# Mutating an antibody Fv against a bacterial zinc finger protein

The starting design was an antibody Fv modelled against a short helix and nearby residues of a small bacterial CPxCG-related zinc finger protein.

Target sequence: MHRSEAEELEQCASCGAEVAPEDRTFPISDEEVLCFACAVRRGGAFDDPHDRWSAPPDISDLVRTRP

Starting design: VH: QVQLVQSGAEVKKPGSSVKVSCKASGYTFSNYFTSWVRQAPGQGLEYLGIILPSFNFKNYNEKFKGRVTITADKSTSTAYMELSSLRSEDTAVYYCARDQGESGGGGQPDFVWGQGTMVTVSS VL: DVVMTQSPLSLPVTLGQPASISCRSSQSLVRSNGKTYLYWFQQRPGQSPRRLIYEGSNRFSGVPDRFSGSGSGTDFTLKISRVEAEDVGVYYCMQALTLPETFGQGTKLEIK

Predicted starting complex, target first:
Amino acid sequence: MHRSEAEELEQCASCGAEVAPEDRTFPISDEEVLCFACAVRRGGAFDDPHDRWSAPPDISDLVRTRP
Amino acid sequence: QVQLVQSGAEVKKPGSSVKVSCKASGYTFSNYFTSWVRQAPGQGLEYLGIILPSFNFKNYNEKFKGRVTITADKSTSTAYMELSSLRSEDTAVYYCARDQGESGGGGQPDFVWGQGTMVTVSS
Amino acid sequence: DVVMTQSPLSLPVTLGQPASISCRSSQSLVRSNGKTYLYWFQQRPGQSPRRLIYEGSNRFSGVPDRFSGSGSGTDFTLKISRVEAEDVGVYYCMQALTLPETFGQGTKLEIK
Repeated sequence: MHRSEAEELEQCASCGAEVAPEDRTFPISDEEVLCFACAVRRGGAFDDPHDRWSAPPDISDLVRTRP
Repeated sequence: QVQLVQSGAEVKKPGSSVKVSCKASGYTFSNYFTSWVRQAPGQGLEYLGIILPSFNFKNYNEKFKGRVTITADKSTSTAYMELSSLRSEDTAVYYCARDQGESGGGGQPDFVWGQGTMVTVSS
Repeated sequence: DVVMTQSPLSLPVTLGQPASISCRSSQSLVRSNGKTYLYWFQQRPGQSPRRLIYEGSNRFSGVPDRFSGSGSGTDFTLKISRVEAEDVGVYYCMQALTLPETFGQGTKLEIK
């Protein structure tokens, strides 16, 4: 994985799809995000007028060990 | 009252492209995911991709290696699926379906299906 | 990808008798919020799929109560208490836990 060598696209921690910089995502950590669809399927609700997640997605199965 | 009406059947040659339309009515189109699924003759159902127009979100099945493009026109409440570089194994009925709403408040996916569009790829 | 496996693939049934279709997933379809991401569809001959069951056990509006869904985790069942002639077709389970959405192979129900 060559994430440090150029501007890299994030990948959804659930489905693996590339996420564009302009896409709305749910941040799991500094390094991991959920794409919009996966966040919504996990119970997330996005409040567009206030530009925030008003209900968080269930990420309990996405705990990853960092180096 | 929720309804998805798809464009008519198409016969295509290998190497060409097809674009199937899916016109929605009876609901706020841009606030729901629309899924595309296909079914080869006598076979099961296979996911192609999904779109949510209100947040400009798209996802594609990796199997198609960039051959599928899904778009939407909010002003006409119409989703489109384009499959390029057609092969004989792309012969299938192509369906659109209303998936869940854009927010948790939209409830569970309703999965109202379009009538299907037969695409035949033959030389 | 989540793999969905149906059994049986062919199900001949005597009219008026019960039918049972199994669906297994390669990972749990239940999240900690209690929501189950398992759906059943019916496809009559020559028709598009029709929604039957959501969240493993809930009938969509308009689905007769002879259809019921049960199961948990990775193991799910669709039952028809008394098969009618109009029930002929192919039944699919689908997971909506994660993209891509994936389907079982289908179970063809026929009247024998």

All structures and binding changes were computed, and none was measured experimentally. H: and L: mark the heavy and light chains, each numbered sequentially, and unprefixed residues belong to the target.

H:F33, H:L52, H:F55 and H:F57 covered the hydrophobic patch around F36, A37 and V40. The target's R41 formed salt bridges with H:D99 and L:E101, while CDR-L1 reached R42, D58, S60 and D61. Each variant was compared with the parent sequence, meaning the best design up to that point.

## 1. H:E102A

Computed binding went down with H:E102A. This CDR-H3 glutamate had only grazed V40, and the alanine variant could not be placed reliably, so the contacts left the drop unexplained.

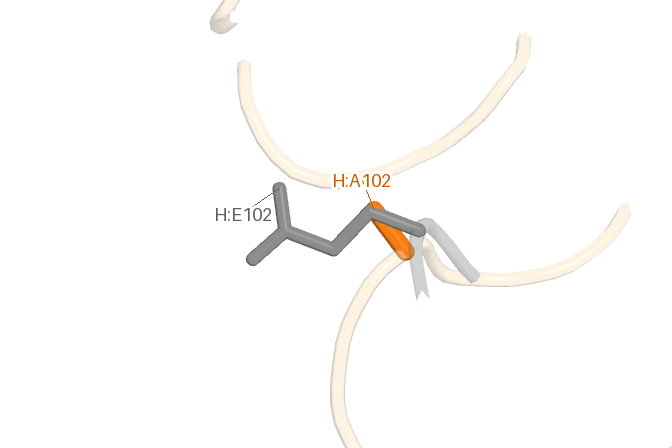
H:E102A overlaid on the parent's pose, with the old side chain gray, the new one orange and no target residue (blue in other close-ups) near enough to draw. In every panel, a dashed line is a polar contact in that particular model; the text goes by what most predictions agree on, which may be fewer bonds.

## 2. H:F55R

H:F55R sent computed binding up and entered the parent sequence. In CDR-H2, phenylalanine had rested against R24, F36, F46 and D48. Arginine kept the F36 contact and formed a salt bridge with D48. That pairing probably outweighed the nearby positive charge of R24 and the loss of CDR-H3 packing against V40 and A45.

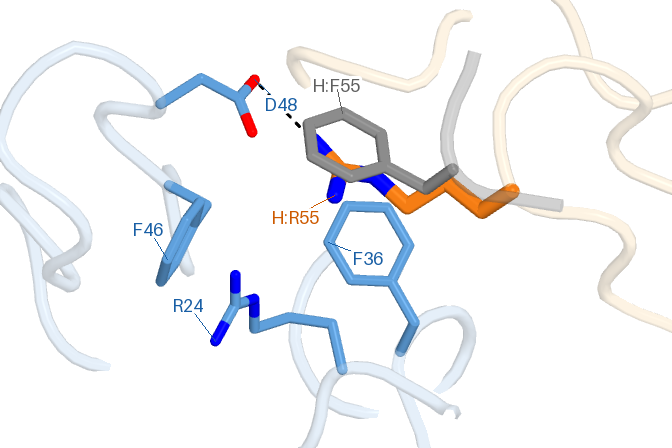
H:F55R with target residues R24, F36, F46 and D48.

## 3. H:E102P

With H:E102P, computed binding held about level, and the parent sequence stayed. Glutamate had brushed F36 and V40, whereas proline brushed only V40, against which H:Q100 now packed. The acidic side chain apparently contributed little in this background.

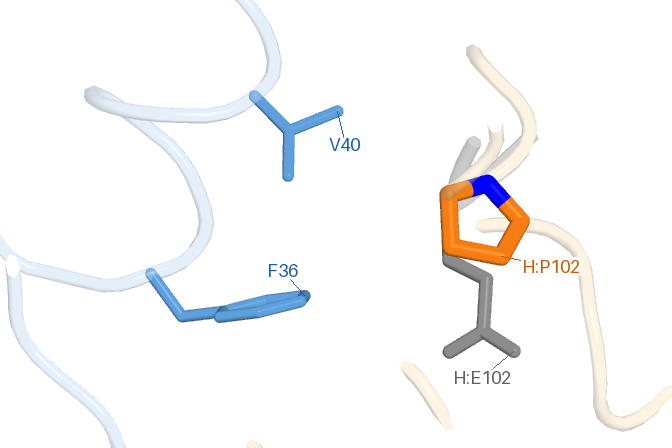
H:E102P beside target residues F36 and V40.

## 4. H:R55F/H:Q100S/L:Y37W

H:R55F/H:Q100S/L:Y37W drove computed binding far down. In the parent, H:R55 had paired with D48, H:Q100 had leaned on R41, and L:Y37 had hydrogen-bonded to the R41 backbone. Undoing the earlier gain plausibly contributed, but no dependable pose emerged and the three effects could not be separated.

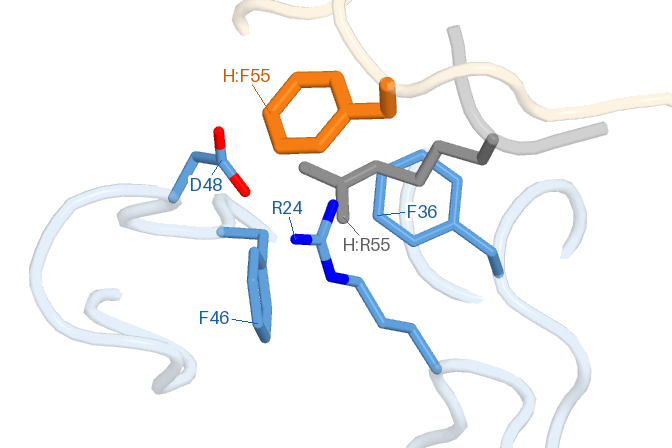
H:R55F with target residues R24, F36, F46 and D48.

## 5. L:N33K

L:N33K lowered computed binding. Both side chains made only glancing contact from CDR-L1, asparagine with R42 and D58, lysine with P56 and D58. Despite new packing elsewhere, L:R31 stopped packing against R42 and L:Y37 lost its hydrogen bond to R41. Another positive charge near L:R31 may have unsettled the loop.

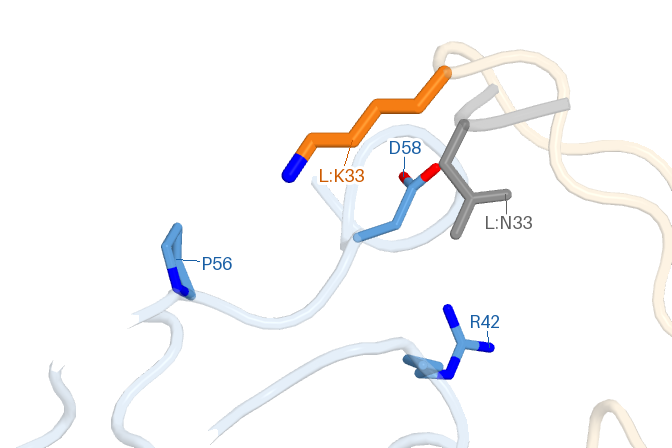
L:N33K near target residues R42, P56 and D58.

## 6. H:I50Y

After H:I50Y, computed binding went down. The CDR-H2 isoleucine had hardly reached R41, while tyrosine pressed against both A37 and R41. Elsewhere, L:R31 gained a salt bridge with D58, but H:E102 approached the like-charged D48 and L:S32 lost its hydrogen bond to S60. The larger ring may have gained contact at its neighbours' expense.

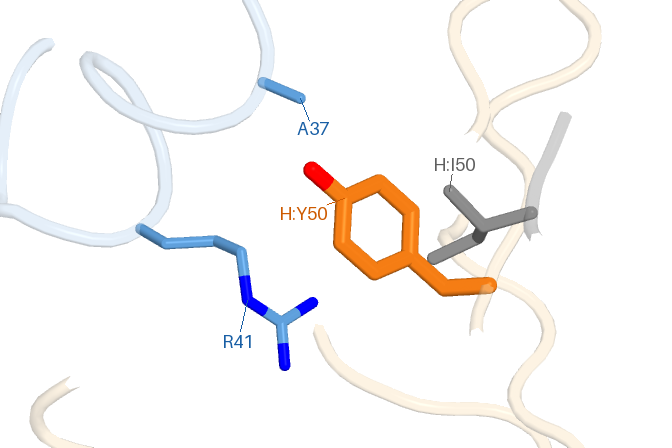
H:I50Y with target residues A37 and R41.

## 7. H:F33W/H:F57W/L:A96E

Combining H:F33W/H:F57W/L:A96E brought computed binding down sharply. H:F33 had sat against A37, H:F57 against C35 and A37, and the L:A96 backbone had hydrogen-bonded to R41. Bigger side chains may have crowded the helix, although there was no trustworthy pose in which to check this.

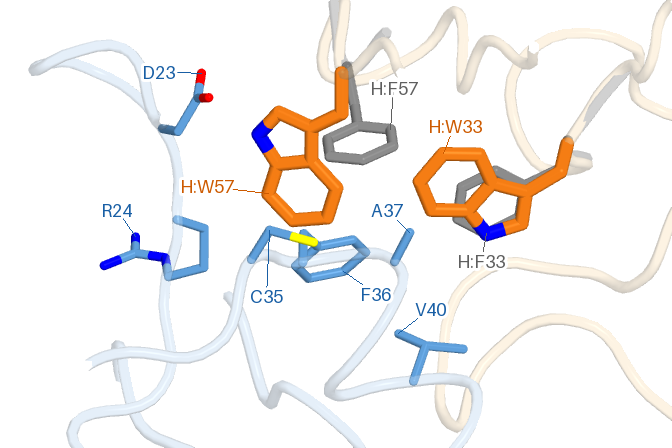
H:F33W/H:F57W overlaid on the parent's pose, with target residues including C35, F36, A37 and V40.

## 8. L:L99Q

L:L99Q left computed binding essentially unchanged and was not kept. In CDR-L3, leucine had skimmed C15, A37 and R41, and glutamine skimmed C15, A37 and C38. Such loose contact probably explained why a polar replacement was tolerated. Extra heavy-chain packing against F36 and V40 brought no net benefit.

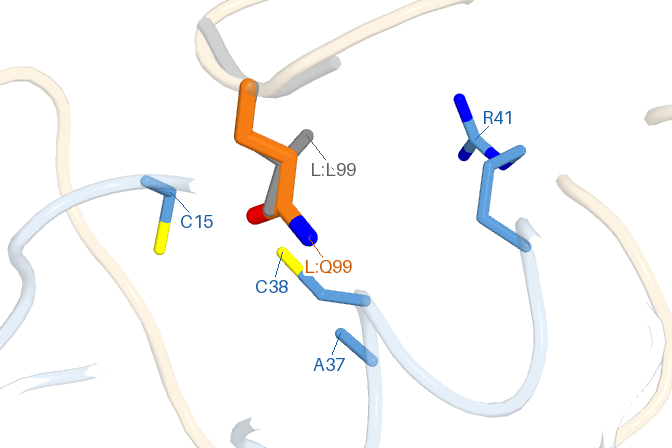
L:L99Q near target residues C15, A37, C38 and R41.

## 9. H:R55E/H:E102A/L:S32T

Computed binding went up with H:R55E/H:E102A/L:S32T, which became the parent sequence. H:E55 still lay against F36 but bridged to R24 instead of D48, turning a likely repulsion into an attraction. H:A102 remained marginal, as the glutamate had been. L:T32 kept the backbone hydrogen bond to D58, trading serine's other bonds to D58 and S60 for packing against D58.

The pose also shifted. H:F33 reached R41, H:F57 reached C15 and H:L52 moved from F36 to A37, while the L:R31 bridge to D61 and the L:Y37 bond to R41 disappeared. The gain belonged to the combination, which included a mutation that had hurt on its own in the starting design.

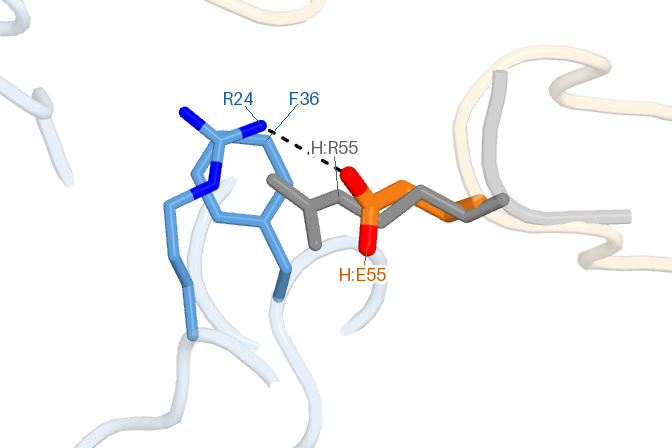
H:R55E with target residues R24 and F36, the previous binder overlaid on the new pose.

## 10. H:F57M/L:R31F/L:N33D

For H:F57M/L:R31F/L:N33D, computed binding fell steeply. H:F57 had covered C15, C35, A37 and C38, L:R31 had lain along R42 and bridged to D58, and L:N33 had just reached G43. The variant had no reliable pose. Losing both a broad aromatic contact and a salt bridge was a plausible cause.

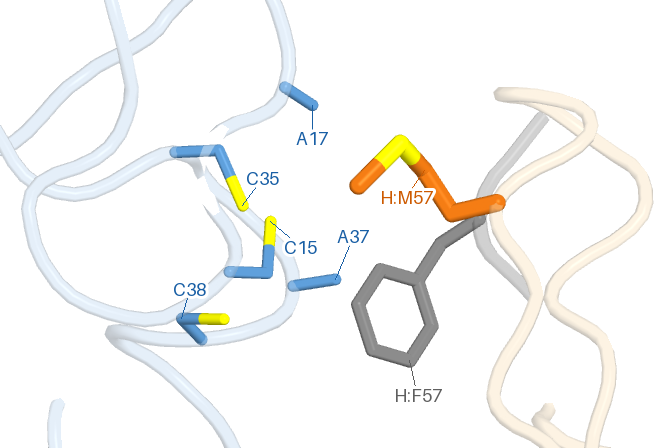
H:F57M overlaid on the parent's pose, with target residues C15, A17, C35, A37 and C38.

## 11. H:L52M/H:E55M/L:A96E

H:L52M/H:E55M/L:A96E took computed binding a long way down. The mutations replaced the leucine against A37, removed the charge paired with R24, and put an acid where alanine had lightly met R41. That arginine already had two acidic partners, so a third may have been unwelcome, but without a credible pose the cause stayed uncertain.

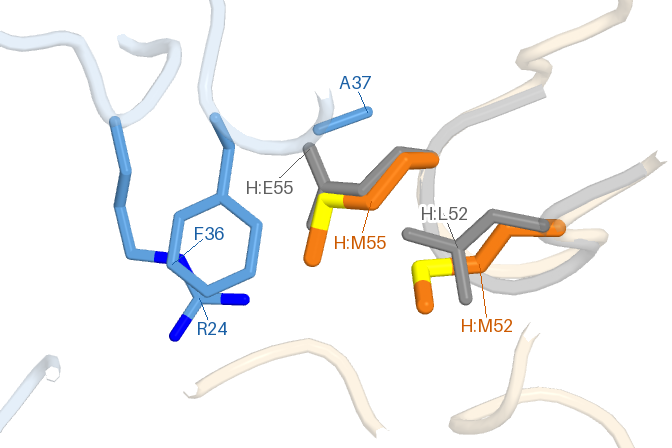
H:L52M/H:E55M overlaid on the parent's pose, with target residues R24, F36 and A37.

## 12. L:E101L

With L:E101L alone, computed binding went far down. The CDR-L3 glutamate had formed a salt bridge with R41, which leucine scarcely contacted. The heavy chain was affected too: H:F33 lost R41, H:L52 slid from A37 to F36, H:F57 lost C15, and H:E55 neared the like-charged D48. This suggested that the bridge helped position the whole interface.

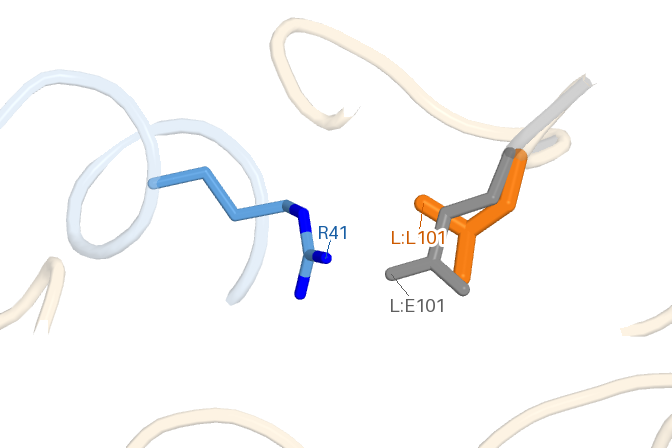
L:E101L with target residue R41, the previous binder overlaid on the new pose.

## 13. H:E55Y/L:R31Y/L:N33S

Computed binding dropped heavily with H:E55Y/L:R31Y/L:N33S. Neutral tyrosines replaced the salt-bridge partners of R24 and D58, while serine replaced an asparagine in faint contact with G43. No convincing pose resulted. The lost charges seemed the likelier explanation, though neither was tested alone.

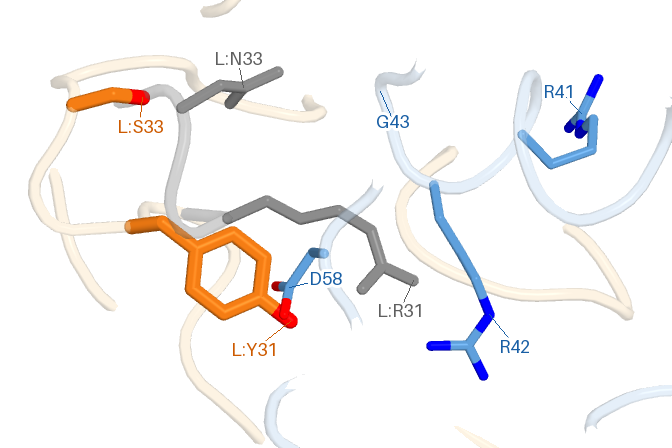
L:R31Y/L:N33S overlaid on the parent's pose, with target residues R41, R42, G43 and D58.

## 14. L:L97Y

L:L97Y moved computed binding up and joined the parent sequence. The CDR-L3 leucine had made no consistent target contact, and tyrosine only grazed D58. A larger, more polar side chain may have suited this charged edge, but so light a contact did not really explain the gain.

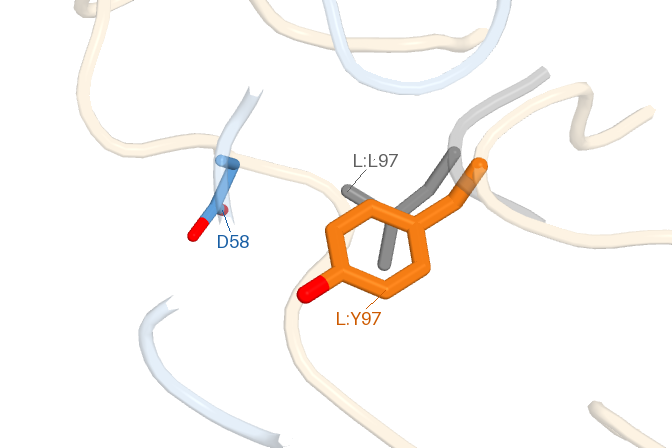
L:L97Y beside target residue D58.

## 15. H:F33Y

Adding a hydroxyl through H:F33Y brought computed binding down. The CDR-H1 ring still lay against A37 and R41 and gained a hydrogen bond to the A37 backbone, while H:F57 lost contact with C35. The new bond may not have repaid the cost of accommodating a polar group there.

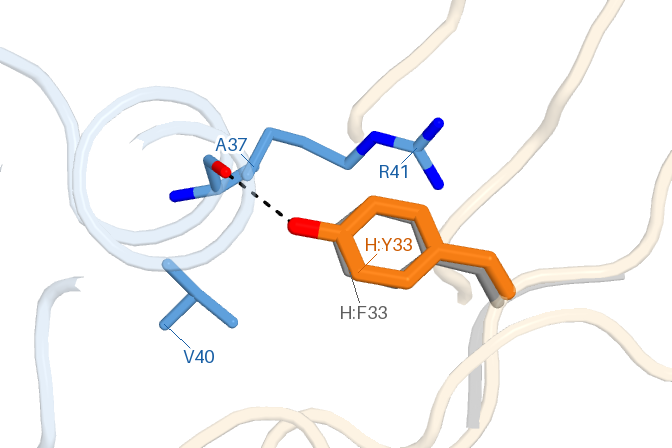
H:F33Y with target residues A37, V40 and R41.

## 16. H:F57L/H:Q100H/L:R31Q

H:F57L/H:Q100H/L:R31Q pushed computed binding down by a wide margin. Leucine replaced the ring covering A37 and the cysteines, glutamine removed the charge paired with D58, and histidine replaced a residue on the fringe of V40 and R41. The pose was unresolved, but as in variant 10, two substantial contacts had been altered together.

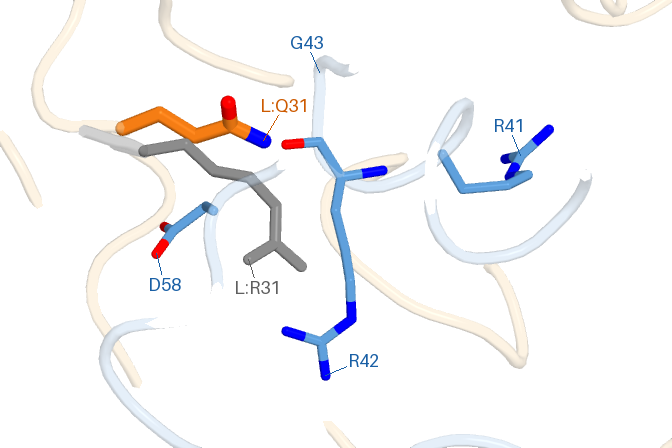
L:R31Q overlaid on the parent's pose, with target residues R41, R42, G43 and D58.

## The best design and what the target wants

Variant 14 was the best overall, with computed binding far above the start, from which it differed by H:F55E/H:E102A/L:S32T/L:L97Y.

Final design: VH: QVQLVQSGAEVKKPGSSVKVSCKASGYTFSNYFTSWVRQAPGQGLEYLGIILPSENFKNYNEKFKGRVTITADKSTSTAYMELSSLRSEDTAVYYCARDQGASGGGGQPDFVWGQGTMVTVSS VL: DVVMTQSPLSLPVTLGQPASISCRSSQSLVRTNGKTYLYWFQQRPGQSPRRLIYEGSNRFSGVPDRFSGSGSGTDFTLKISRVEAEDVGVYYCMQAYTLPETFGQGTKLEIK

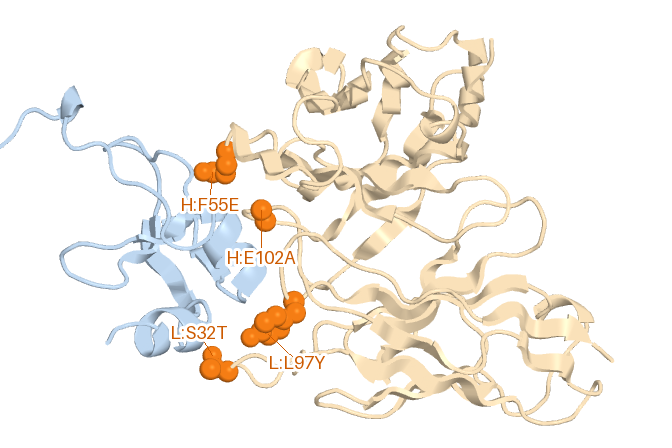
The final complex, with the target pale blue, the binder pale orange and side chains that differ from the start as orange spheres.

Its confidently predicted interface centred on R41, held between the acids H:D99 and L:E101. Around A37, the predictions favored hydrophobic side chains: phenylalanine at H:33, leucine at H:52, and phenylalanine at H:57, which also covered C15, C35 and C38.

Toward the edges, they favored complementary charges. H:55 did well with a charged side chain that also lay against F36, either arginine paired with D48 or, in the best combination, glutamate paired with R24. L:R31 bridged to D58, supported by the L:T32 backbone, and tyrosine was preferred to leucine nearby at L:97. In CDR-H3, H:S103 met F36 and the H:G104 backbone bonded to D48.

The clearest change to avoid was replacing the acid at L:101 with a hydrophobic residue. The predictions also disfavored tyrosine at H:33 or H:50, despite the added contacts, and lysine at L:33. Every variant that replaced H:F57 or L:R31, or introduced L:A96E, fared far worse, although those mutations were only tried alongside others.